# Changing side chains in a minibinder against an RNA-binding S4 domain-containing protein

The target was an RNA-binding S4 domain-containing protein from Hyphomicrobiales.

Target sequence: MPGTPPPPAGAEPARQRLDKWLWFTRVVKTRSLAARLVTEGHVRVNSVRVETASKAVKPGDVVTVALERHVRVLKVLAGGERRGPAPEAQTLYEDLAPRPSPSAGADAESDADEADG

Starting minibinder: SSLEEEDEELERMMKRYAKEYGLSEKEYDEVEDAYLDVVSHNGSVEAAYRTFKENVKKFLAKKAQ

Modelled complex:
Amino acid sequence: MPGTPPPPAGAEPARQRLDKWLWFTRVVKTRSLAARLVTEGHVRVNSVRVETASKAVKPGDVVTVALERHVRVLKVLAGGERRGPAPEAQTLYEDLAPRPSPSAGADAESDADEADG
Amino acid sequence: SSLEEEDEELERMMKRYAKEYGLSEKEYDEVEDAYLDVVSHNGSVEAAYRTFKENVKKFLAKKAQ
């Protein structure tokens, strides 16, 4: 019986809880809101609705989040280590549906005003 | 804005409680993960906070063993 060699250490991309990832990326302001959005069915991963906040996401996944005033469509680039300032958070994803200029009503409020800008 | 305001207030209450009981930032993160796995998403802020406090107490009891 041939043995299966163990995978090299960095070969698998980091996987991270969906609720934590949504918080690290600054998509939502709090872990509790992130978990609520997931469990209430407002989040899809690769077009499939996910209702388990601890569901893992990995690089390459596409996360769709229905927020109160707009929808975000984000490709996962990496898991985060902490909720850092906005430029660090933006390295974790690619925005696949960037919003138009601030004159769109959904951008009028400071949903991320607790962020370290 | 009322949903976001309620969640922000809940977060402040949770952090204040954890600090009062001496949890480090790392310990808070661990307790928060466990709490979020069990909390009812349809509950009130008061019920969610009660659930969080229960998880802090469970964590502290395990730590003391």

All structures, and all verdicts on whether binding rose, fell or held steady, were computed rather than measured.

## E4V+L36E

The first mutant made two changes to its parent, the starting design. Binder Glu4, in helix 1 near the like-charged target Glu68, became valine. Binder Leu36, in helix 2 against target Arg31 and Ala35, became glutamate.

Predicted binding was far weaker, and both changes were dropped. The mutant could not be placed reliably on the target. A charge may have been costly where leucine had made nonpolar contact, but neither change was tested alone.

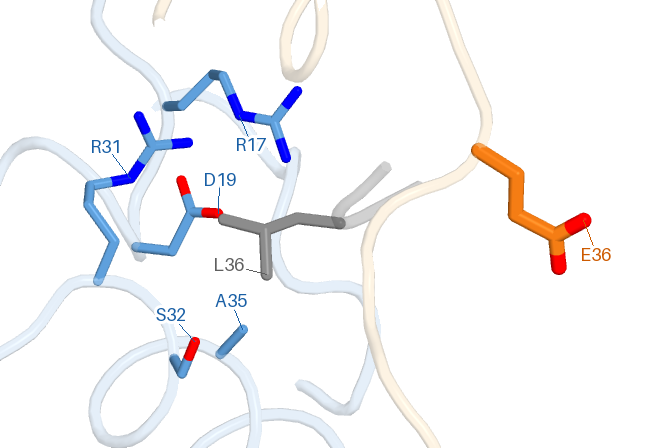
L36E overlaid on the parent's pose, with the old side chain in gray, the new one in orange, and target residues including Arg31 and Ala35 in blue. Throughout, dashed lines are the polar contacts of just the one model drawn; only those that persist from model to model count as bonds in the text.

## E32R

Binder Glu32, in helix 2, lay against target Arg31 and formed a salt bridge with it. Changing it to arginine reversed its charge.

This mutant scored below the parent and was set aside. The new arginine still touched target Arg31, but now paired two positive charges, while binder Leu3 lost contact with target Arg36. Trading attraction for close repulsion probably contributed.

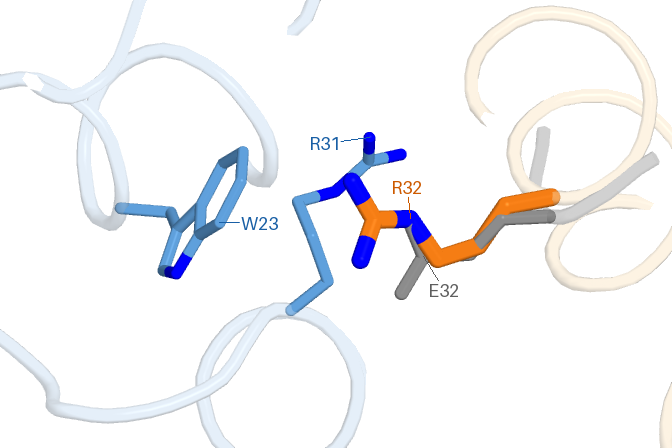
E32R beside target Trp23 and Arg31.

## L3V

Near the start of helix 1, binder Leu3 rested on target Leu33 and Arg36. Valine kept the position hydrophobic but shortened its reach.

Predicted binding was about the same, and leucine stayed. Valine made no lasting contact with the target, and binder Asp7 came away from target Leu33. These contacts apparently contributed little in this parent.

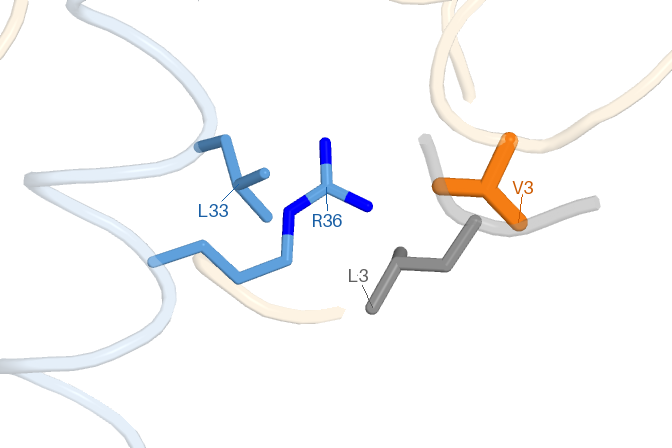
L3V with target Leu33 and Arg36.

## E32K

Lysine, flexible and positively charged, replaced binder Glu32, the salt-bridge partner of target Arg31.

The mutant scored roughly level with the parent and was not adopted. Lysine only grazed target Arg31, perhaps escaping the repulsion that arginine had met. Elsewhere, binder Glu8 settled against target Lys29, and binder Glu11 gained hydrogen bonding to target Ser32, including its backbone, although binder Asp7 lost contact with that serine. The gains may have offset the missing bridge.

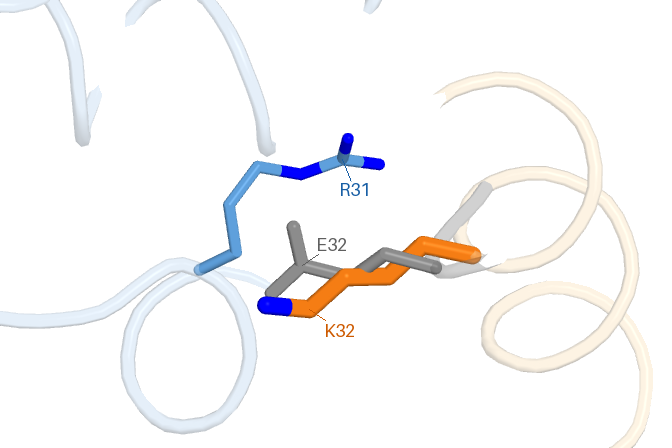
E32K next to target Arg31.

## D33A

Binder Asp33, in helix 2, formed salt bridges with target Lys20 and Arg31. It also touched target Arg17 and made a backbone hydrogen bond to it. Alanine cut the side chain back to a methyl group.

The result was much weaker predicted binding, so aspartate was retained. No dependable bound arrangement emerged. The likely reason is that the carboxylate had tied a cluster of positive target groups to the binder, which a methyl group cannot do.

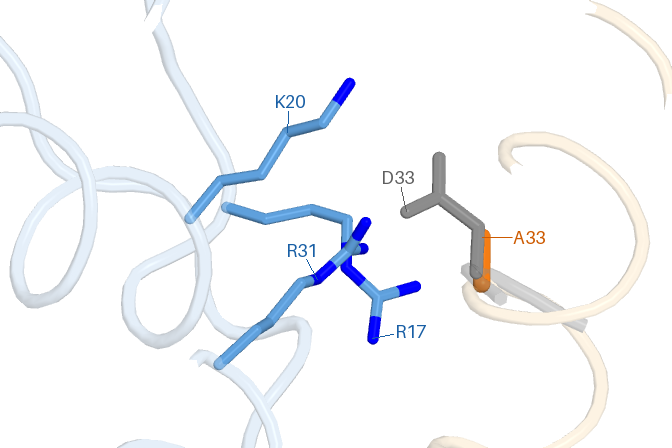
D33A among target Arg17, Lys20 and Arg31.

## E11D

In helix 1, binder Glu11 leaned on target Thr30. Aspartate preserved its charge with one methylene group fewer.

Predicted binding was stronger, and this mutant became the parent. Binder Asp11 still touched target Thr30, while binder Asp7 lost its contact with target Ser32. A shorter acid may be easier to hold in place, but the contacts themselves did not explain the gain.

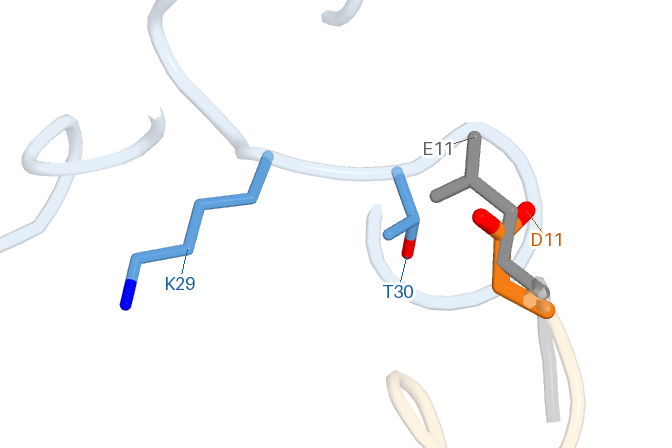
E11D near target Lys29 and Thr30.

## M14F+E32D

Binder Met14, in helix 1, only brushed target Ser32 and was changed to phenylalanine. In the same mutant, binder Glu32, bridged to target Arg31, was shortened to aspartate.

The pair scored far below the parent and was discarded. Its position on the target was uncertain. The rigid ring might have crowded the interface, or the shorter acid might have reached the arginine poorly; the two effects could not be separated.

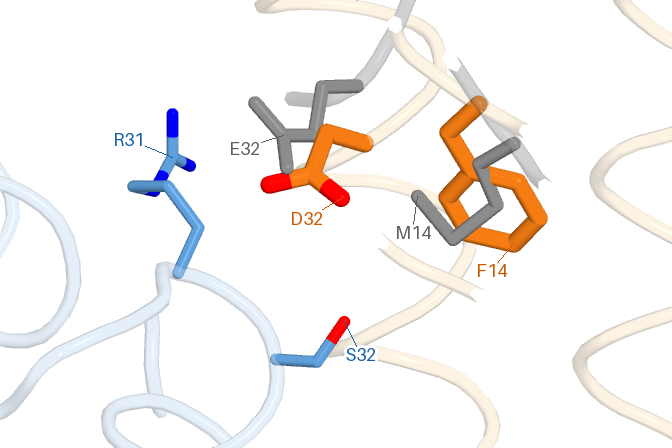
M14F+E32D superimposed on the parent's pose, with target Arg31 and Ser32.

## D33L

Leucine, branched like aspartate but nonpolar, took the place of binder Asp33 among target Arg17, Lys20 and Arg31.

Predicted binding weakened sharply, leaving the parent unchanged. The modelled complex was too uncertain for contacts to be assigned. Together with the alanine result, this suggested that hydrocarbon bulk could not stand in for negative charge here.

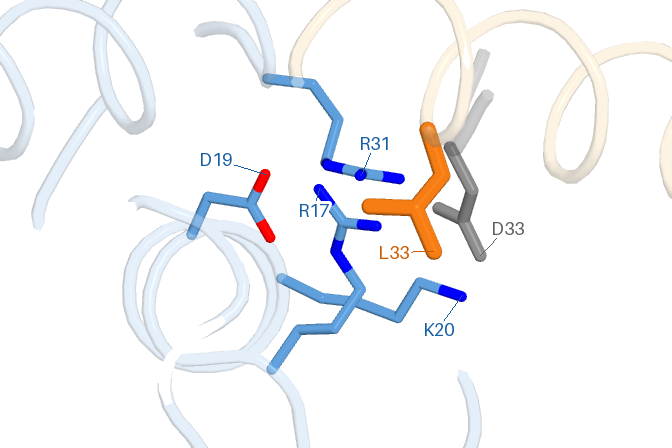
D33L laid over the parent's pose, with target Arg17, Asp19, Lys20 and Arg31.

## D33Q

Binder Asp33, with its bridges to target Lys20 and Arg31, was next changed to glutamine, a longer, neutral residue able to form hydrogen bonds.

Against the parent, this mutant scored far lower and was not kept. It had no trustworthy placement on the target. Polarity alone seemed insufficient, presumably because an amide cannot form salt bridges, although the extra length may also have mattered.

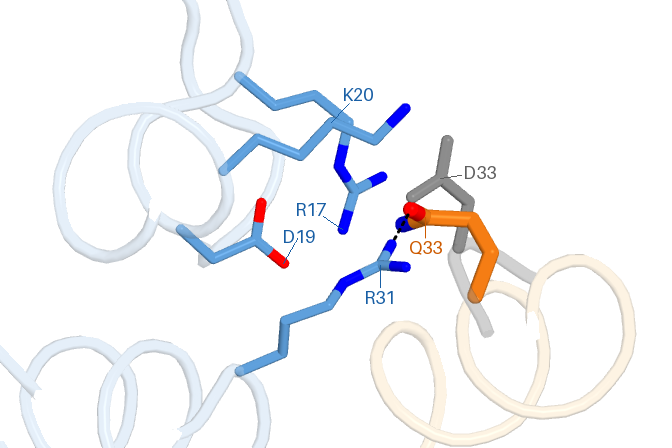
D33Q with target Arg17, Asp19, Lys20 and Arg31.

## D33Y

Tyrosine replaced binder Asp33 opposite target Arg17, Lys20 and Arg31. Its aromatic ring can interact with cations, and its hydroxyl can form hydrogen bonds.

Much weaker binding was predicted, and aspartate again remained. No convincing bound structure was obtained. Small, hydrophobic, polar and aromatic replacements had all fared alike, pointing to their shared lack of negative charge as the probable cause.

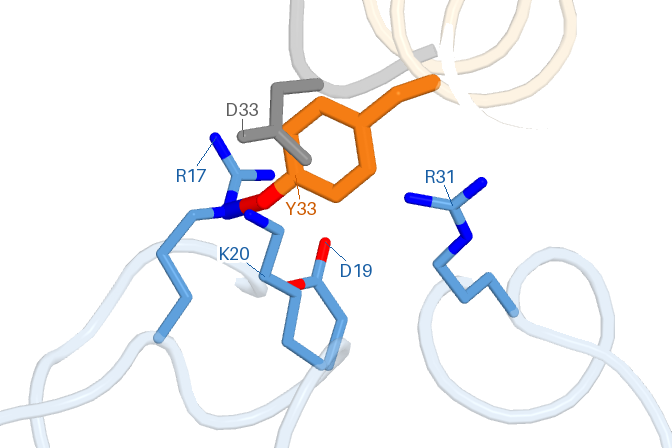
D33Y alongside target Arg17, Asp19, Lys20 and Arg31.

## L3F+D11E

Binder Leu3, which in this parent rested on target Arg36, became phenylalanine. Binder Asp11, against target Thr30, returned to glutamate.

The combination scored below the parent, and neither change was carried forward. Binder Phe3 touched target Leu33 instead of Arg36, and binder Glu11 hardly met target Thr30. Since E11D alone had helped, undoing it probably explained some of the loss. The effect of phenylalanine remained unresolved.

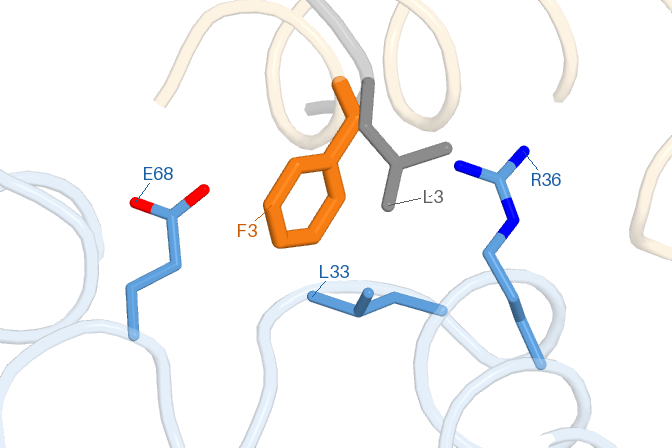
L3F with target Leu33, Arg36 and Glu68.

## E8D

Binder Glu8, in helix 1, formed a salt bridge with target Lys29. Aspartate brought the acidic group closer to the binder's backbone.

There was essentially no difference in predicted binding, so the parent kept glutamate. Aspartate preserved the bridge and also lay against the lysine. The target's long, flexible side chain could apparently accommodate either acid.

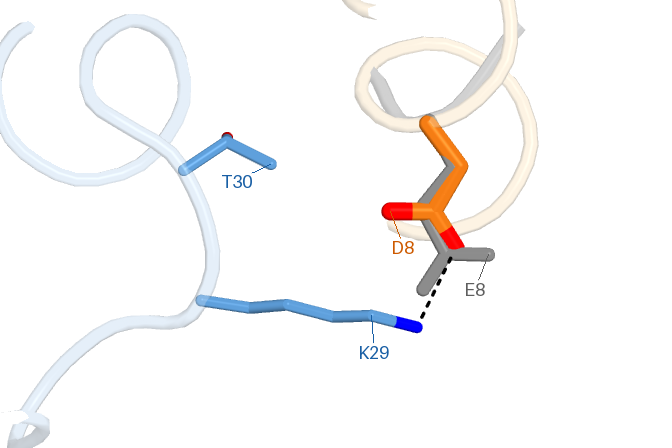
E8D beside target Lys29 and Thr30.

## E32H

Histidine, with its compact and mostly neutral ring, replaced binder Glu32 where it lay along target Arg31 and paired with its charge.

The mutant fell far below the parent and was rejected. Histidine maintained contact with the arginine but made no salt bridge. That loss may have contributed, yet lysine had given up the same bridge without penalty in the earlier parent. The contacts did not fully explain so large a drop.

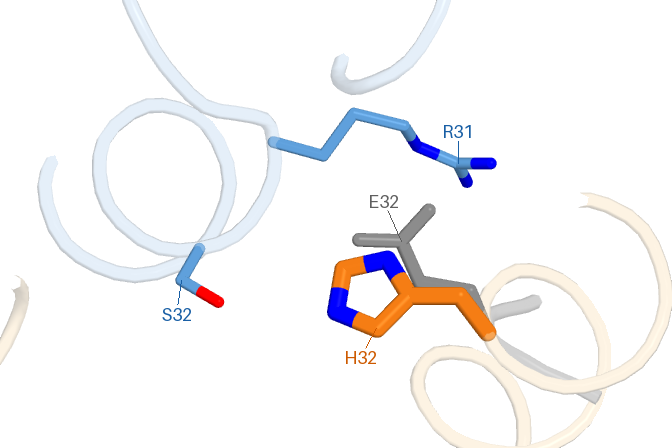
E32H near target Arg31 and Ser32.

## L3M+H41F

Binder Leu3, against target Arg36, was changed to methionine. Binder His41, a loop residue touching target Thr39, was changed to phenylalanine.

Together they gave stronger predicted binding, and both entered the parent. Binder Met3 reached target Leu33 as well as Arg36. Binder Phe41 lay on target Ser32, Ala35 and Arg36 rather than Thr39. Broader nonpolar coverage of this target helix was a plausible reason, though this mutant could not apportion the credit.

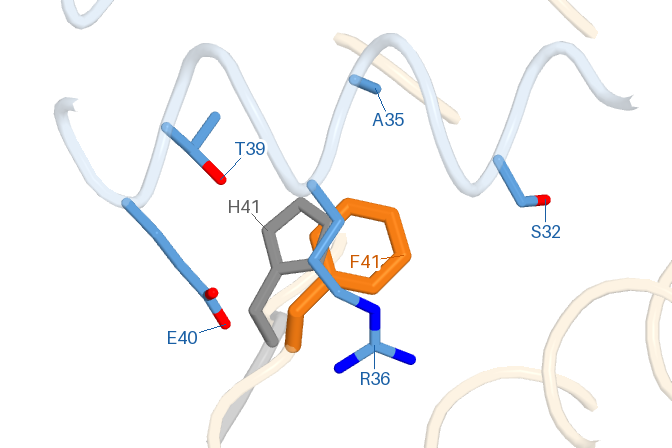
H41F with target Ser32, Ala35, Arg36, Thr39 and Glu40.

## E4K

In the new parent, binder Glu4 made only glancing contact with target Leu33. Lysine reversed the charge at this helix 1 position.

Predicted binding was weaker, and glutamate stayed. Lysine found no consistent partner on the target, while binder Glu8 gained packing against target Lys29. These contacts offered no clear explanation. Added positive charge may have been unfavorable near a basic target surface, or near the start of a helix.

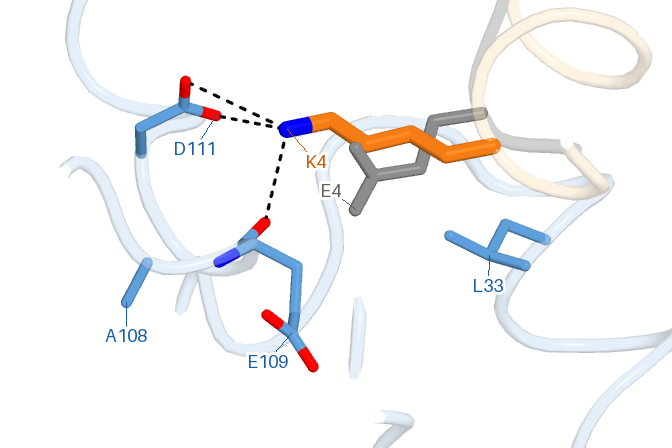
E4K with target Leu33, Ala108, Glu109 and Asp111.

## D7M

Binder Asp7, in helix 1, touched target Ser32 and Leu33 and formed a salt bridge with target Arg36. Methionine exchanged the charge for a longer, nonpolar side chain.

This mutant scored far above the parent and replaced it. Methionine retained the contacts with target Ser32 and Leu33 and now lay against Arg36. Covering the leucine and the arginine's hydrocarbon stem was probably worth more than the bridge, especially with binder Met3 and Phe41 already on the same patch.

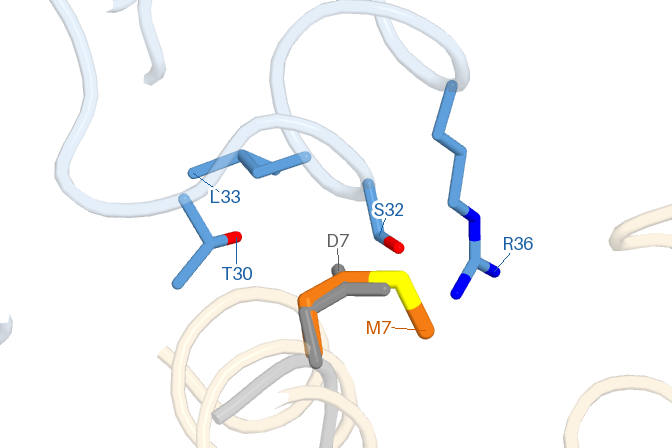
D7M among target Thr30, Ser32, Leu33 and Arg36.

## F41N

Binder Phe41, whose side chain covered target Ser32, Ala35 and Arg36, was changed to the smaller, polar asparagine.

Binding was predicted to be weaker, so phenylalanine was kept. Asparagine touched only target Thr39, as histidine had, and binder Glu6 lost a salt bridge with target Arg36. This single change supported a contribution from phenylalanine itself, probably through nonpolar packing that neither polar residue provided.

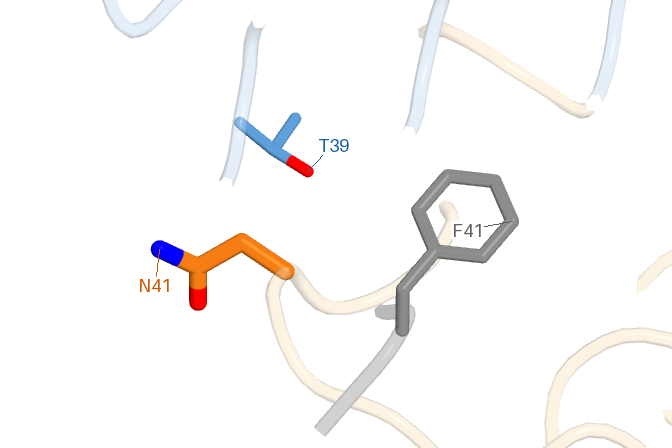
F41N beside target Thr39, with the parent overlaid on the mutant's pose.

## The resulting design

The best design carried L3M+D7M+E11D+H41F. Its predicted binding was far stronger than that of the starting design, and its interface was modelled with confidence.

Final sequence: SSMEEEMEELDRMMKRYAKEYGLSEKEYDEVEDAYLDVVSFNGSVEAAYRTFKENVKKFLAKKAQ

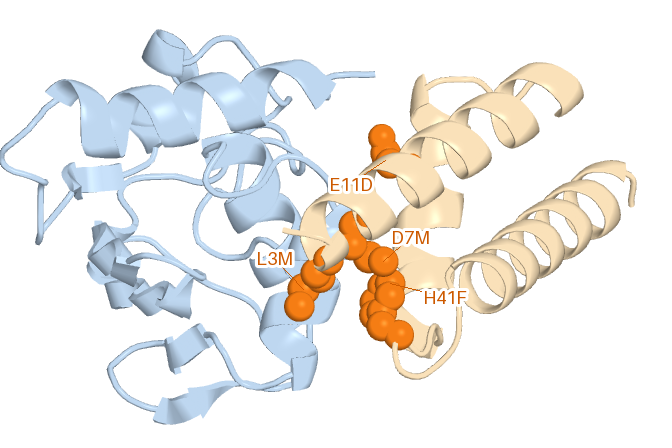
The whole final complex, with the target in pale blue, the binder in pale orange and the side chains changed by L3M+D7M+E11D+H41F as orange spheres.

## What this target wants from a binder

The predictions favored acids on binder helix 2, facing target Arg17, Lys20 and Arg31. Binder Asp33 bridged to that whole cluster in the final design, and every neutral replacement tried was heavily penalized. Binder Asp29 paired with target Lys20 and Arg31, and binder Asp37 with target Arg17, though neither acid was varied. At binder position 32, glutamate was a sound choice: lysine was tolerated, but arginine and especially histidine were disfavored.

Across target Ser32, Leu33, Ala35 and Arg36, the predictions favored nonpolar side chains, most clearly binder Met7 and Phe41. Binder Met3 and Leu36 also covered this helix, although their individual value was not established. A charged target residue did not always call for an opposite charge, since methionine outscored a salt-bridging aspartate at binder position 7.

Beside the target's Lys29 and Thr30 loop, either acid served at binder position 8, while aspartate was preferred over glutamate at position 11. Binder Glu6 supplied a charged partner for target Arg36. The predictions argued against lysine at binder position 4, against a small polar residue at position 41 and, most consistently, against removing the negative charge at position 33.